# Mutating a minibinder against a Mycoplasma surface protein

The target is a BspA family leucine-rich repeat surface protein from Mycoplasma yeatsii.

Target sequence: MGDKFDTSQVTTIERMFRGAESFNQNINTQEKQKADGSKYTAWDVSKVRDVSAMFQNARAFNQDISKWNVTINDTELFKNFNSGANAEFKDQKLPEKIRNSLRTNS

Starting binder: DDEEDLEEFEEDLEEFIKDIAENFDGENLETALNRFLTKFLRFIRRYNRFQDSPPSGNPDLYYRFDKQYQKYMEQFQKLLQIIEEEEEEEEAQ

Structure prediction before any mutation:
């Protein structure tokens, strides 16, 4: 299943999971291998420029995404990342940068 | 314009689902997922523009965009579930 999904397009789309009422699939960053043996990184978000409201009101989502390499430094671009989301989607399931930002702004 | 765009998105997703159901043996899962993602991301960009500059006084459009978004997300979850199931079967063999 090495060529099933190229997530590079996803990493450029803001608010993709905002308001998702039923979505709950593993989307954590992980290394995968294509059918031809070459490797790629699934769910590489290092080039995403804005994650504000990314999981806002995502009421079913409860997966670990702590491996998401968020490279954004402007805290306005983390705003409302998981506001209104599943109550268990918090803390250690979040990328460290976002977890720290939410604690200082709460 | 919003109504026309929504109708196009509704028809396009319905056509995709019908096409996959009728032609499953002729299209591999990776191709189907990539086709879906192209359609879904195009909708997401349009929905983001609507949310950023919503026309006043038409709550029905908010509801319709949200309903269409949930349909795309449901289909996305189904495709990802199929991929995960195939990976589990391959590992078990």
């Amino acid at each position: 299943m090495g060529d099933k999904f190229d997530t590079s397009q996803v990493t450029t789309i803001e608010r993709m999971f905002r308001g998702a009422e039923s979505f709950n699939q593993n989307i954590n960053t992980q290394e995968k291998q294509k059918a031809d043996g070459s490797k790629y990184t699934a769910w590489d978000v290092s080039k995403v420029r804005d994650v504000s409201a990314m999981f806002q009101n995502a009421r079913a989502f409860n997966q670990d995404i702590s491996k998401w390499n968020v490279t954004i430094n402007d805290t306005e671009l983390f705003k409302n990342f998981n506001s209104g989301a599943n109550a268990e989607f918090k803390d250690q399931k979040l990328p460290e940068k976002i977890r720290n930002s939410l604690r200082t702004n709460s | 314009d919003d109504e026309e765009d929504l109708e196009e998105f509704e028809e396009d997703l319905e056509e995709f689902i019908k096409d996959i159901a009728e032609n499953f043996d002729g299209e591999n899962l990776e191709t189907a997922l990539n086709r879906f993602l192209t359609k879904f991301l195009r909708f997401i960009r349009r929905y983001n523009r609507f949310q950023d500059s919503p026309p006043s006084g038409n709550p029905d459009l908010y509801y319709r965009f949200d309903k269409q978004y949930q349909k795309y997300m449901e289909q996305f979850q189904k495709l990802l579930q199929i991929i995960e199931e195939e990976e589990e079967e391959e590992e078990a063999q």

Every structure and binding outcome here comes from computation rather than experiment.

## Trial 1: Q70K

Is Q70K, in the binder's third helix, predicted to strengthen or weaken binding?

Result: It is predicted to weaken binding greatly. Gln70 hydrogen-bonds to the backbone of target Gly19 and Glu21 and rests against Glu21. Lysine finds no steady partner, even with that negative charge nearby, and the binder's Tyr69 also loses hold of target Arg18. The starting design remains the parent.

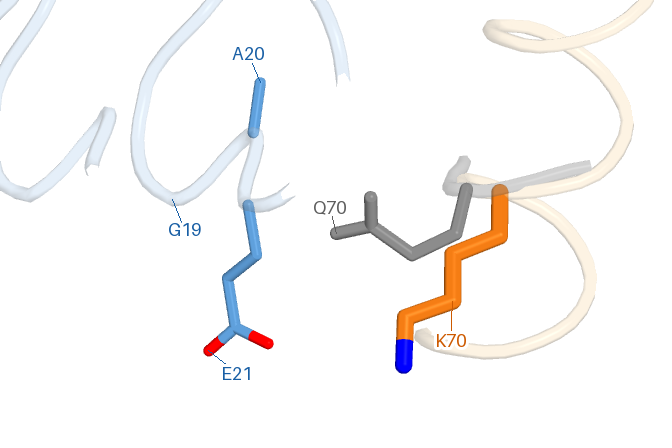
Q70K beside target Gly19, Ala20 and Glu21, with the old side chain gray, the new one orange and target residues blue. Throughout, dashed lines are the polar contacts of just the one model drawn; only those that persist from model to model count as bonds in the text.

## Trial 2: Q70Y

Does Q70Y, at the same position, reduce the binder's predicted hold?

Result: Yes, sharply. Tyrosine keeps the hydrogen bond to target Gly19 but gives up Glu21, and the binder's Met73 comes away from target Ala20. Preserving the Gly19 bond is apparently not enough, and the parent stays.

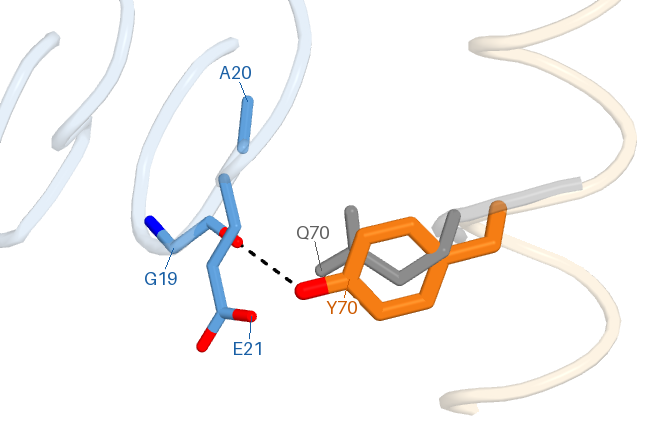
Q70Y with target Gly19, Ala20 and Glu21.

## Trial 3: F76Y

How should F76Y, in helix 3, rank against the parent in predicted binding?

Result: Far below it. Phe76 nestles against target Met16, Phe23 and Trp43. The variant cannot be placed reliably on the target, so its contacts are unknown. Plausibly, this oily patch offers tyrosine's hydroxyl neither room nor a partner. Phe76 stays.

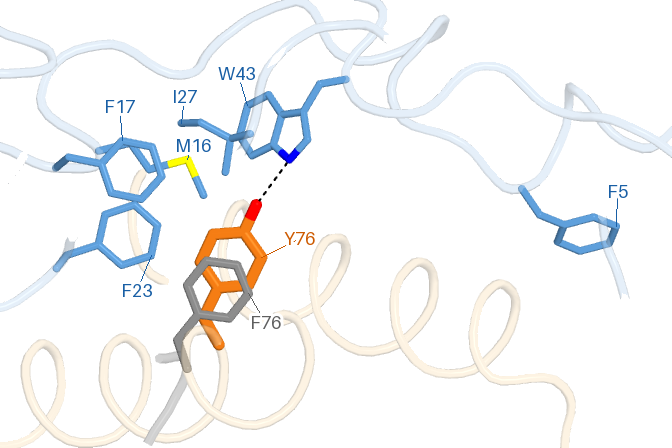
F76Y among target Met16, Phe17, Phe23 and Trp43.

## Trial 4: L80F

Does L80F, a turn further along helix 3, leave predicted binding better or worse?

Result: Worse. Leu80 lies against target Phe23 and Gln25. Phenylalanine keeps Gln25 and reaches Phe5, Asn26 and Ile27, but leaves Phe23. The ring may be too bulky to settle where leucine does, and it is not kept.

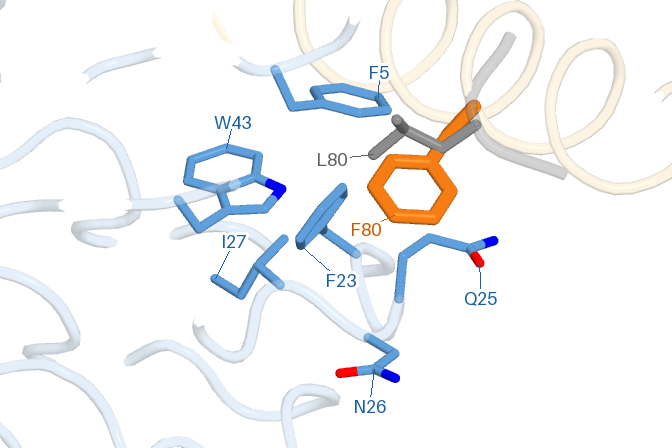
L80F near target Phe5, Phe23, Gln25 and Ile27.

## Trial 5: Y69H

True or false: Y69H, in helix 3, is expected to impair recognition of the target?

Result: False; predicted recognition improves. Tyr69 hydrogen-bonds to the backbone of target Met16 and Arg18 and touches Arg18 and Ala20. Histidine retains only the Met16 bond and the packing against Arg18.

In helix 2, however, the binder's Ile44 now meets target Met16, Tyr47 meets Arg15, and Asn48 shifts its packing from Arg15 to Glu14. The smaller ring may let that helix seat better. Y69H becomes the parent.

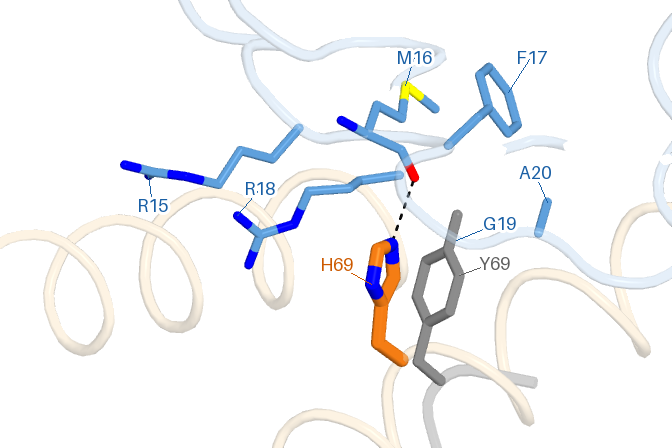
Y69H alongside target Met16, Arg18 and Ala20.

## Trial 6: F40G

Is F40G, in helix 2, predicted to strengthen or weaken binding?

Result: A large weakening is predicted. Phe40 covers target Met16, and glycine has no side chain to do so. The binder shifts, and its Leu41 leaves target Val10 and Met16 for Ile13. Lost hydrophobic packing is the likely cause, perhaps compounded by glycine's tendency to loosen helices. Phe40 stays.

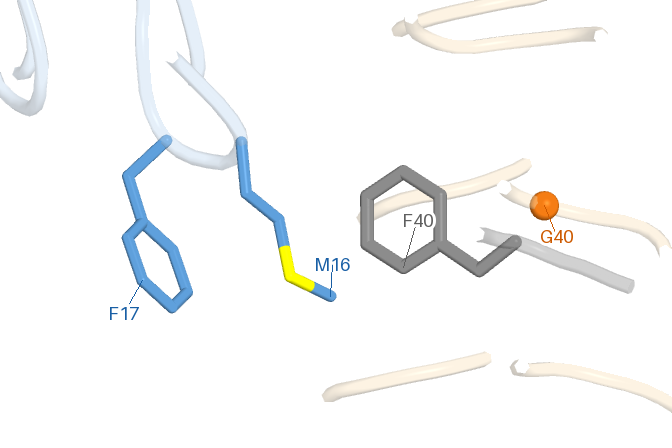
F40G near target Met16 and Phe17.

## Trial 7: L37M

Does L37M, also in helix 2, loosen the predicted hold?

Result: No, the computed hold is about the same. Leucine and methionine both sit against target Phe5. One flexible, nonpolar side chain seems to stand in for the other, and the parent is unchanged.

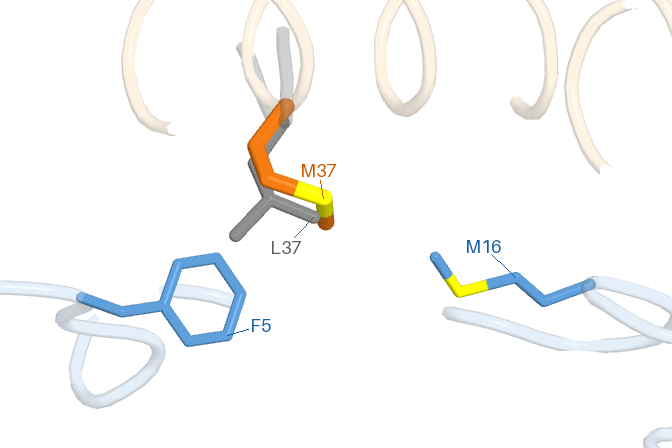
L37M with target Phe5 and Met16.

## Trial 8: L37I

Where should L37I, at that same site, rank in predicted binding?

Result: Below the parent, so it is dropped. Isoleucine still touches target Phe5, so the local contact does not explain the decline. Further off, the binder's Tyr47 and His69 lose their packing against target Arg15 and Arg18. Branching next to the backbone may subtly alter how the helix sits.

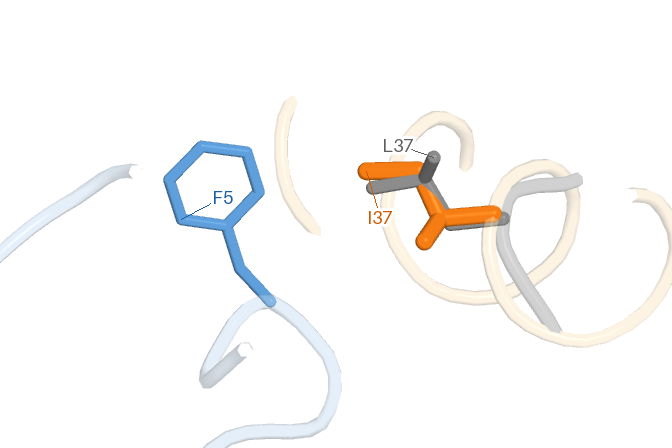
L37I next to target Phe5.

## Trial 9: F40K

Is predicted binding better or worse with F40K in helix 2?

Result: Much worse. Lysine loses phenylalanine's contact with target Met16 and gains no lasting replacement. The binder shifts again, and a new salt bridge from its Asp52 to target Arg18 does not compensate. Together with glycine, this suggests that position 40 needs hydrophobic bulk. The parent stands.

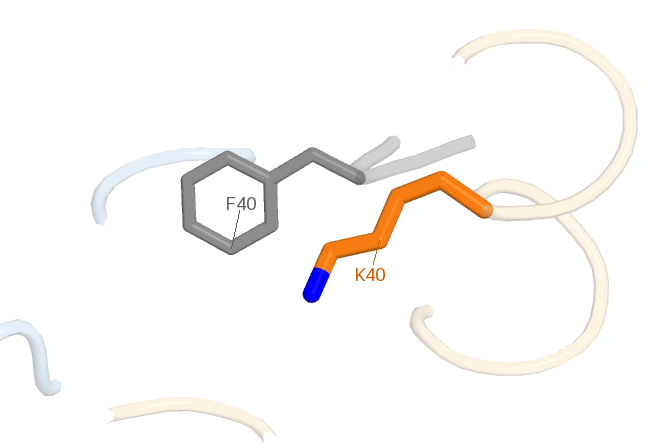
F40K, with the old binder laid onto the new pose and no target residue close enough to draw.

## Trial 10: Q77R

Is it true that Q77R, in helix 3, would impair predicted recognition?

Result: True, computed recognition suffers. Gln77 lies along target Phe23 and Gln25 and hydrogen-bonds to the backbone of Asn24. Arginine keeps only the Gln25 contact. Glutamine's shorter, neutral side chain probably matches this stretch of backbone better, and it is retained.

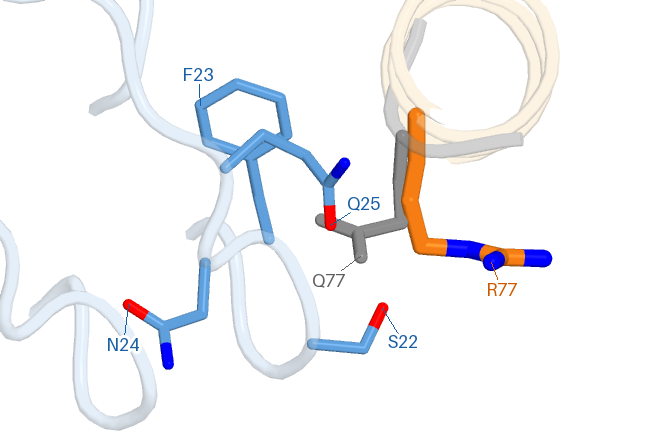
Q77R beside target Phe23, Asn24 and Gln25.

## Trial 11: E87D

Should we expect E87D, late in helix 3, to strengthen or weaken binding?

Result: The prediction is weaker binding. Glu87 only grazes target Lys32, whereas aspartate forms a salt bridge with it. Meanwhile, the binder's Tyr47 and His69 stop packing against target Arg15 and Arg18. A peripheral charge pair may be worth less than those contacts. Glu87 stays.

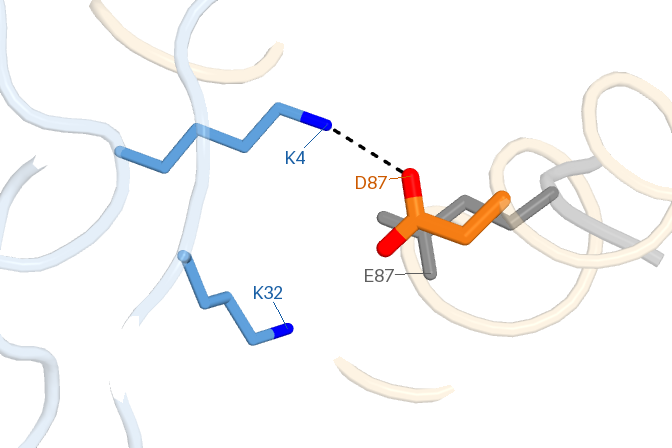
E87D with target Lys4 and Lys32.

## Trial 12: Q70F

Does Q70F, in helix 3, reduce the modelled hold?

Result: No, the predicted hold is essentially unaffected. Glutamine's hydrogen bond to target Gly19 and its packing against Glu21 disappear, and phenylalanine merely brushes Arg18 and Gly19. The contacts do not explain why this is tolerated when tyrosine is not, although tyrosine was tried before Y69H. The parent keeps Gln70.

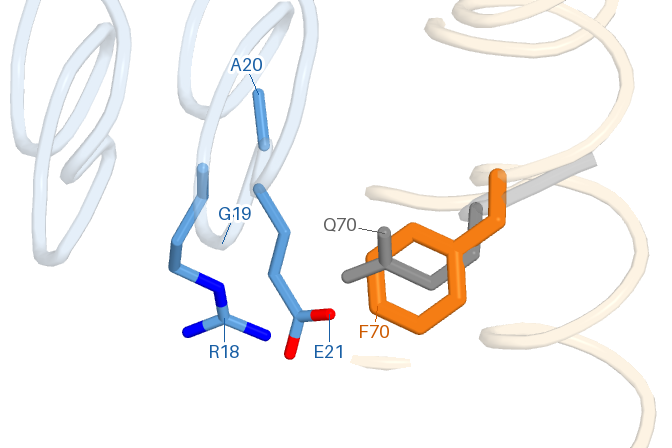
Q70F near target Arg18, Gly19 and Glu21.

## Trial 13: Q70T

How does Q70T, at the same position, rank against the parent in predicted binding?

Result: Far below it. Threonine replaces glutamine's contacts with target Gly19 and Glu21 with nothing stable. The binder's Tyr47 and His69 also lose their packing against target Arg15 and Arg18. Those wider losses may matter more, since phenylalanine drops the same local contacts at little cost. Gln70 stays.

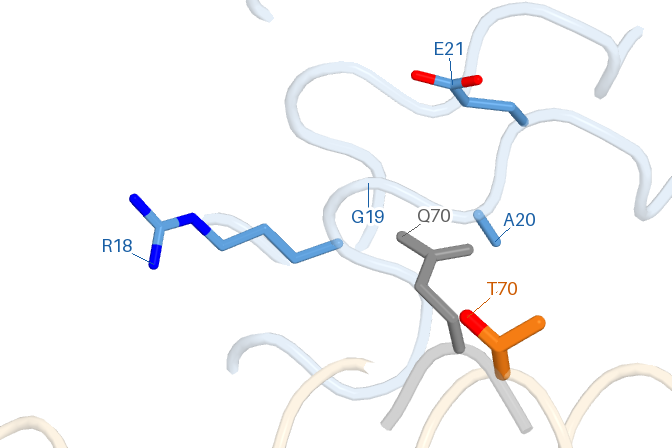
Q70T with target Arg18, Gly19 and Glu21.

## Trial 14: L80N

Does L80N, in helix 3, make predicted binding better or worse?

Result: Neither; computed binding looks about equal. Asparagine keeps leucine's contact with target Gln25 and loses Phe23, while the binder's Phe76 picks up target Phe5. Phenylalanine at position 80 also loses Phe23 yet fares worse, so modest size may count for more than oiliness. The parent is unchanged.

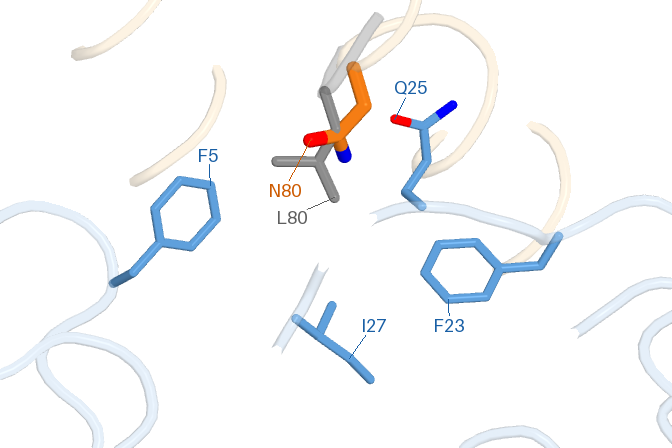
L80N beside target Phe23 and Gln25.

## Trial 15: Y47R

True or false: Y47R, in helix 2, is predicted to impair recognition?

Result: True, modelled recognition declines. Tyr47 leans on target Arg15 and hydrogen-bonds to Arg18. Arginine trades this for a bond to the Arg15 backbone. A neutral aromatic ring likely suits these positively charged neighbours better than another positive charge does, and Tyr47 is kept.

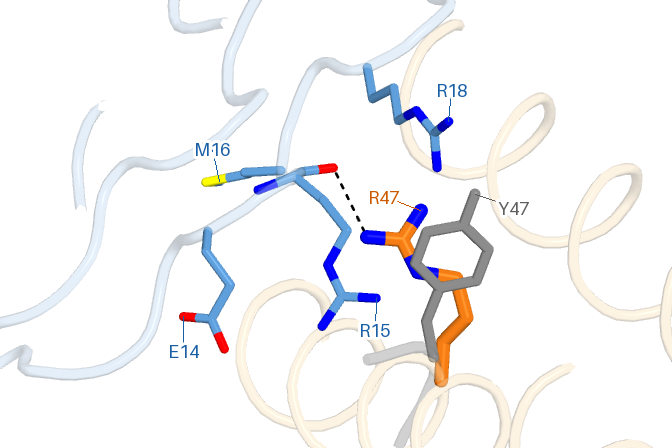
Y47R near target Arg15 and Arg18.

## Trial 16: M73V

Is M73V, in helix 3, predicted to strengthen or weaken binding?

Result: Neither; predicted binding stays about the same. Met73 touches target Phe17 and Ala20, while valine touches Phe17 and Phe23. The binder's Gln70 lets go of target Gly19 and Glu21, but its Gln77 gains a bond to the Ser22 backbone. The exchanges appear to balance, and Met73 stays.

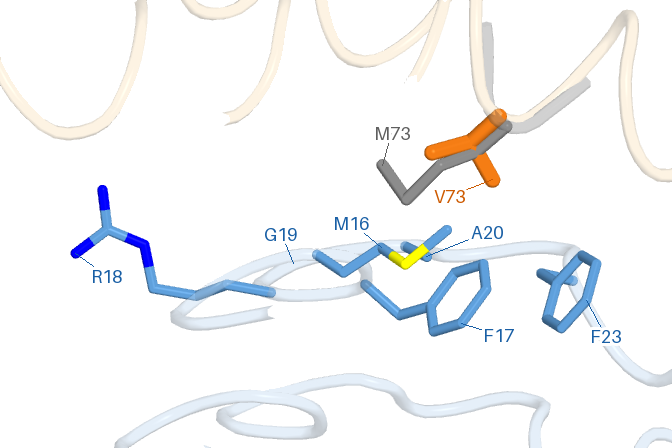
M73V among target Phe17, Ala20 and Phe23.

## Trial 17: L37F

Does L37F, in helix 2, reduce the predicted hold?

Result: No, the computed hold becomes firmer. Leucine touches only target Phe5, whereas phenylalanine also reaches Thr7 and Met16. The ring seems to fill space that leucine, methionine and isoleucine leave open, outweighing a lost hydrogen bond from the binder's Asn34 to the target's Phe5 backbone. L37F joins Y69H in the parent.

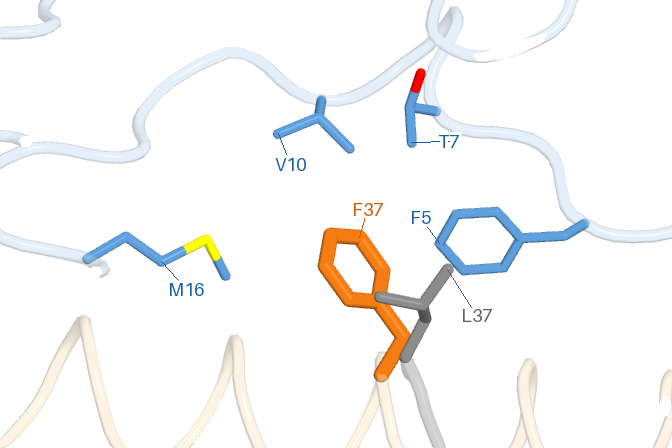
L37F with target Phe5, Thr7 and Met16.

## Trial 18: N48W

Where should N48W, in helix 2, rank in predicted binding?

Result: Far below the parent. Asn48 rests on target Glu14 and hydrogen-bonds to its backbone and to Arg15. Tryptophan keeps the backbone bond but loses the one to Arg15, instead lying against Arg15 and Arg18. The binder's Tyr47 and Gln51 lose contacts with those arginines, suggesting that the large ring crowds them out. Asn48 stays.

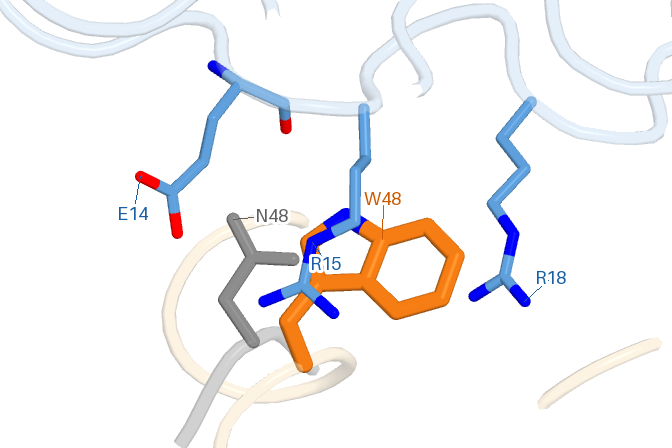
N48W beside target Glu14, Arg15 and Arg18.

## The best design

The best design carries Y69H and L37F. It is predicted to bind better than the starting design, with a confidently modelled interface.

Final binder: DDEEDLEEFEEDLEEFIKDIAENFDGENLETALNRFFTKFLRFIRRYNRFQDSPPSGNPDLYYRFDKQHQKYMEQFQKLLQIIEEEEEEEEAQ

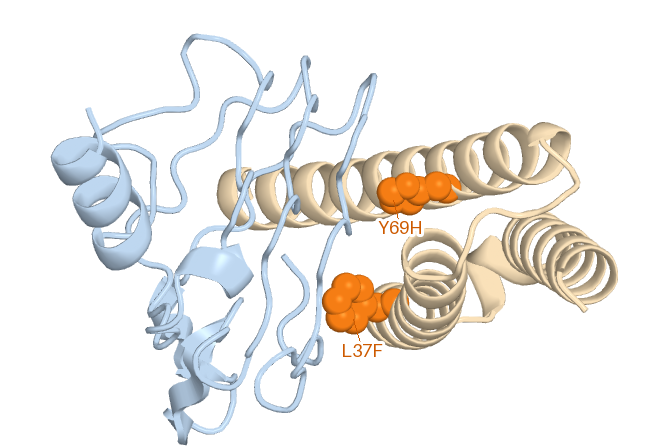
The final complex, with the target pale blue, the binder pale orange and the side chains that differ from the start as orange spheres.

## What this target wants

The predictions favor hydrophobic cover for target Phe5, Met16, Phe17, Phe23 and Trp43, with phenylalanine at binder positions 37, 40 and 76. Position 73 accepts methionine or valine, and position 80 a modest side chain such as leucine or asparagine.

Along target Glu14 to Gln25, they favor polar side chains that fit closely, several bonding to exposed backbone: the binder's Tyr47, Asn48, His69 and Gln77. Glutamine suits position 70, where phenylalanine is the only tolerated replacement among those tried.

The predictions argue against stripping or charging position 40, isoleucine at 37, a hydroxyl on the ring at 76, large rings at 48 or 80, and positive charges at 47, 70 or 77. They also discourage a peripheral salt bridge, like that from binder Asp87, when it comes with lost packing around target Arg15 and Arg18.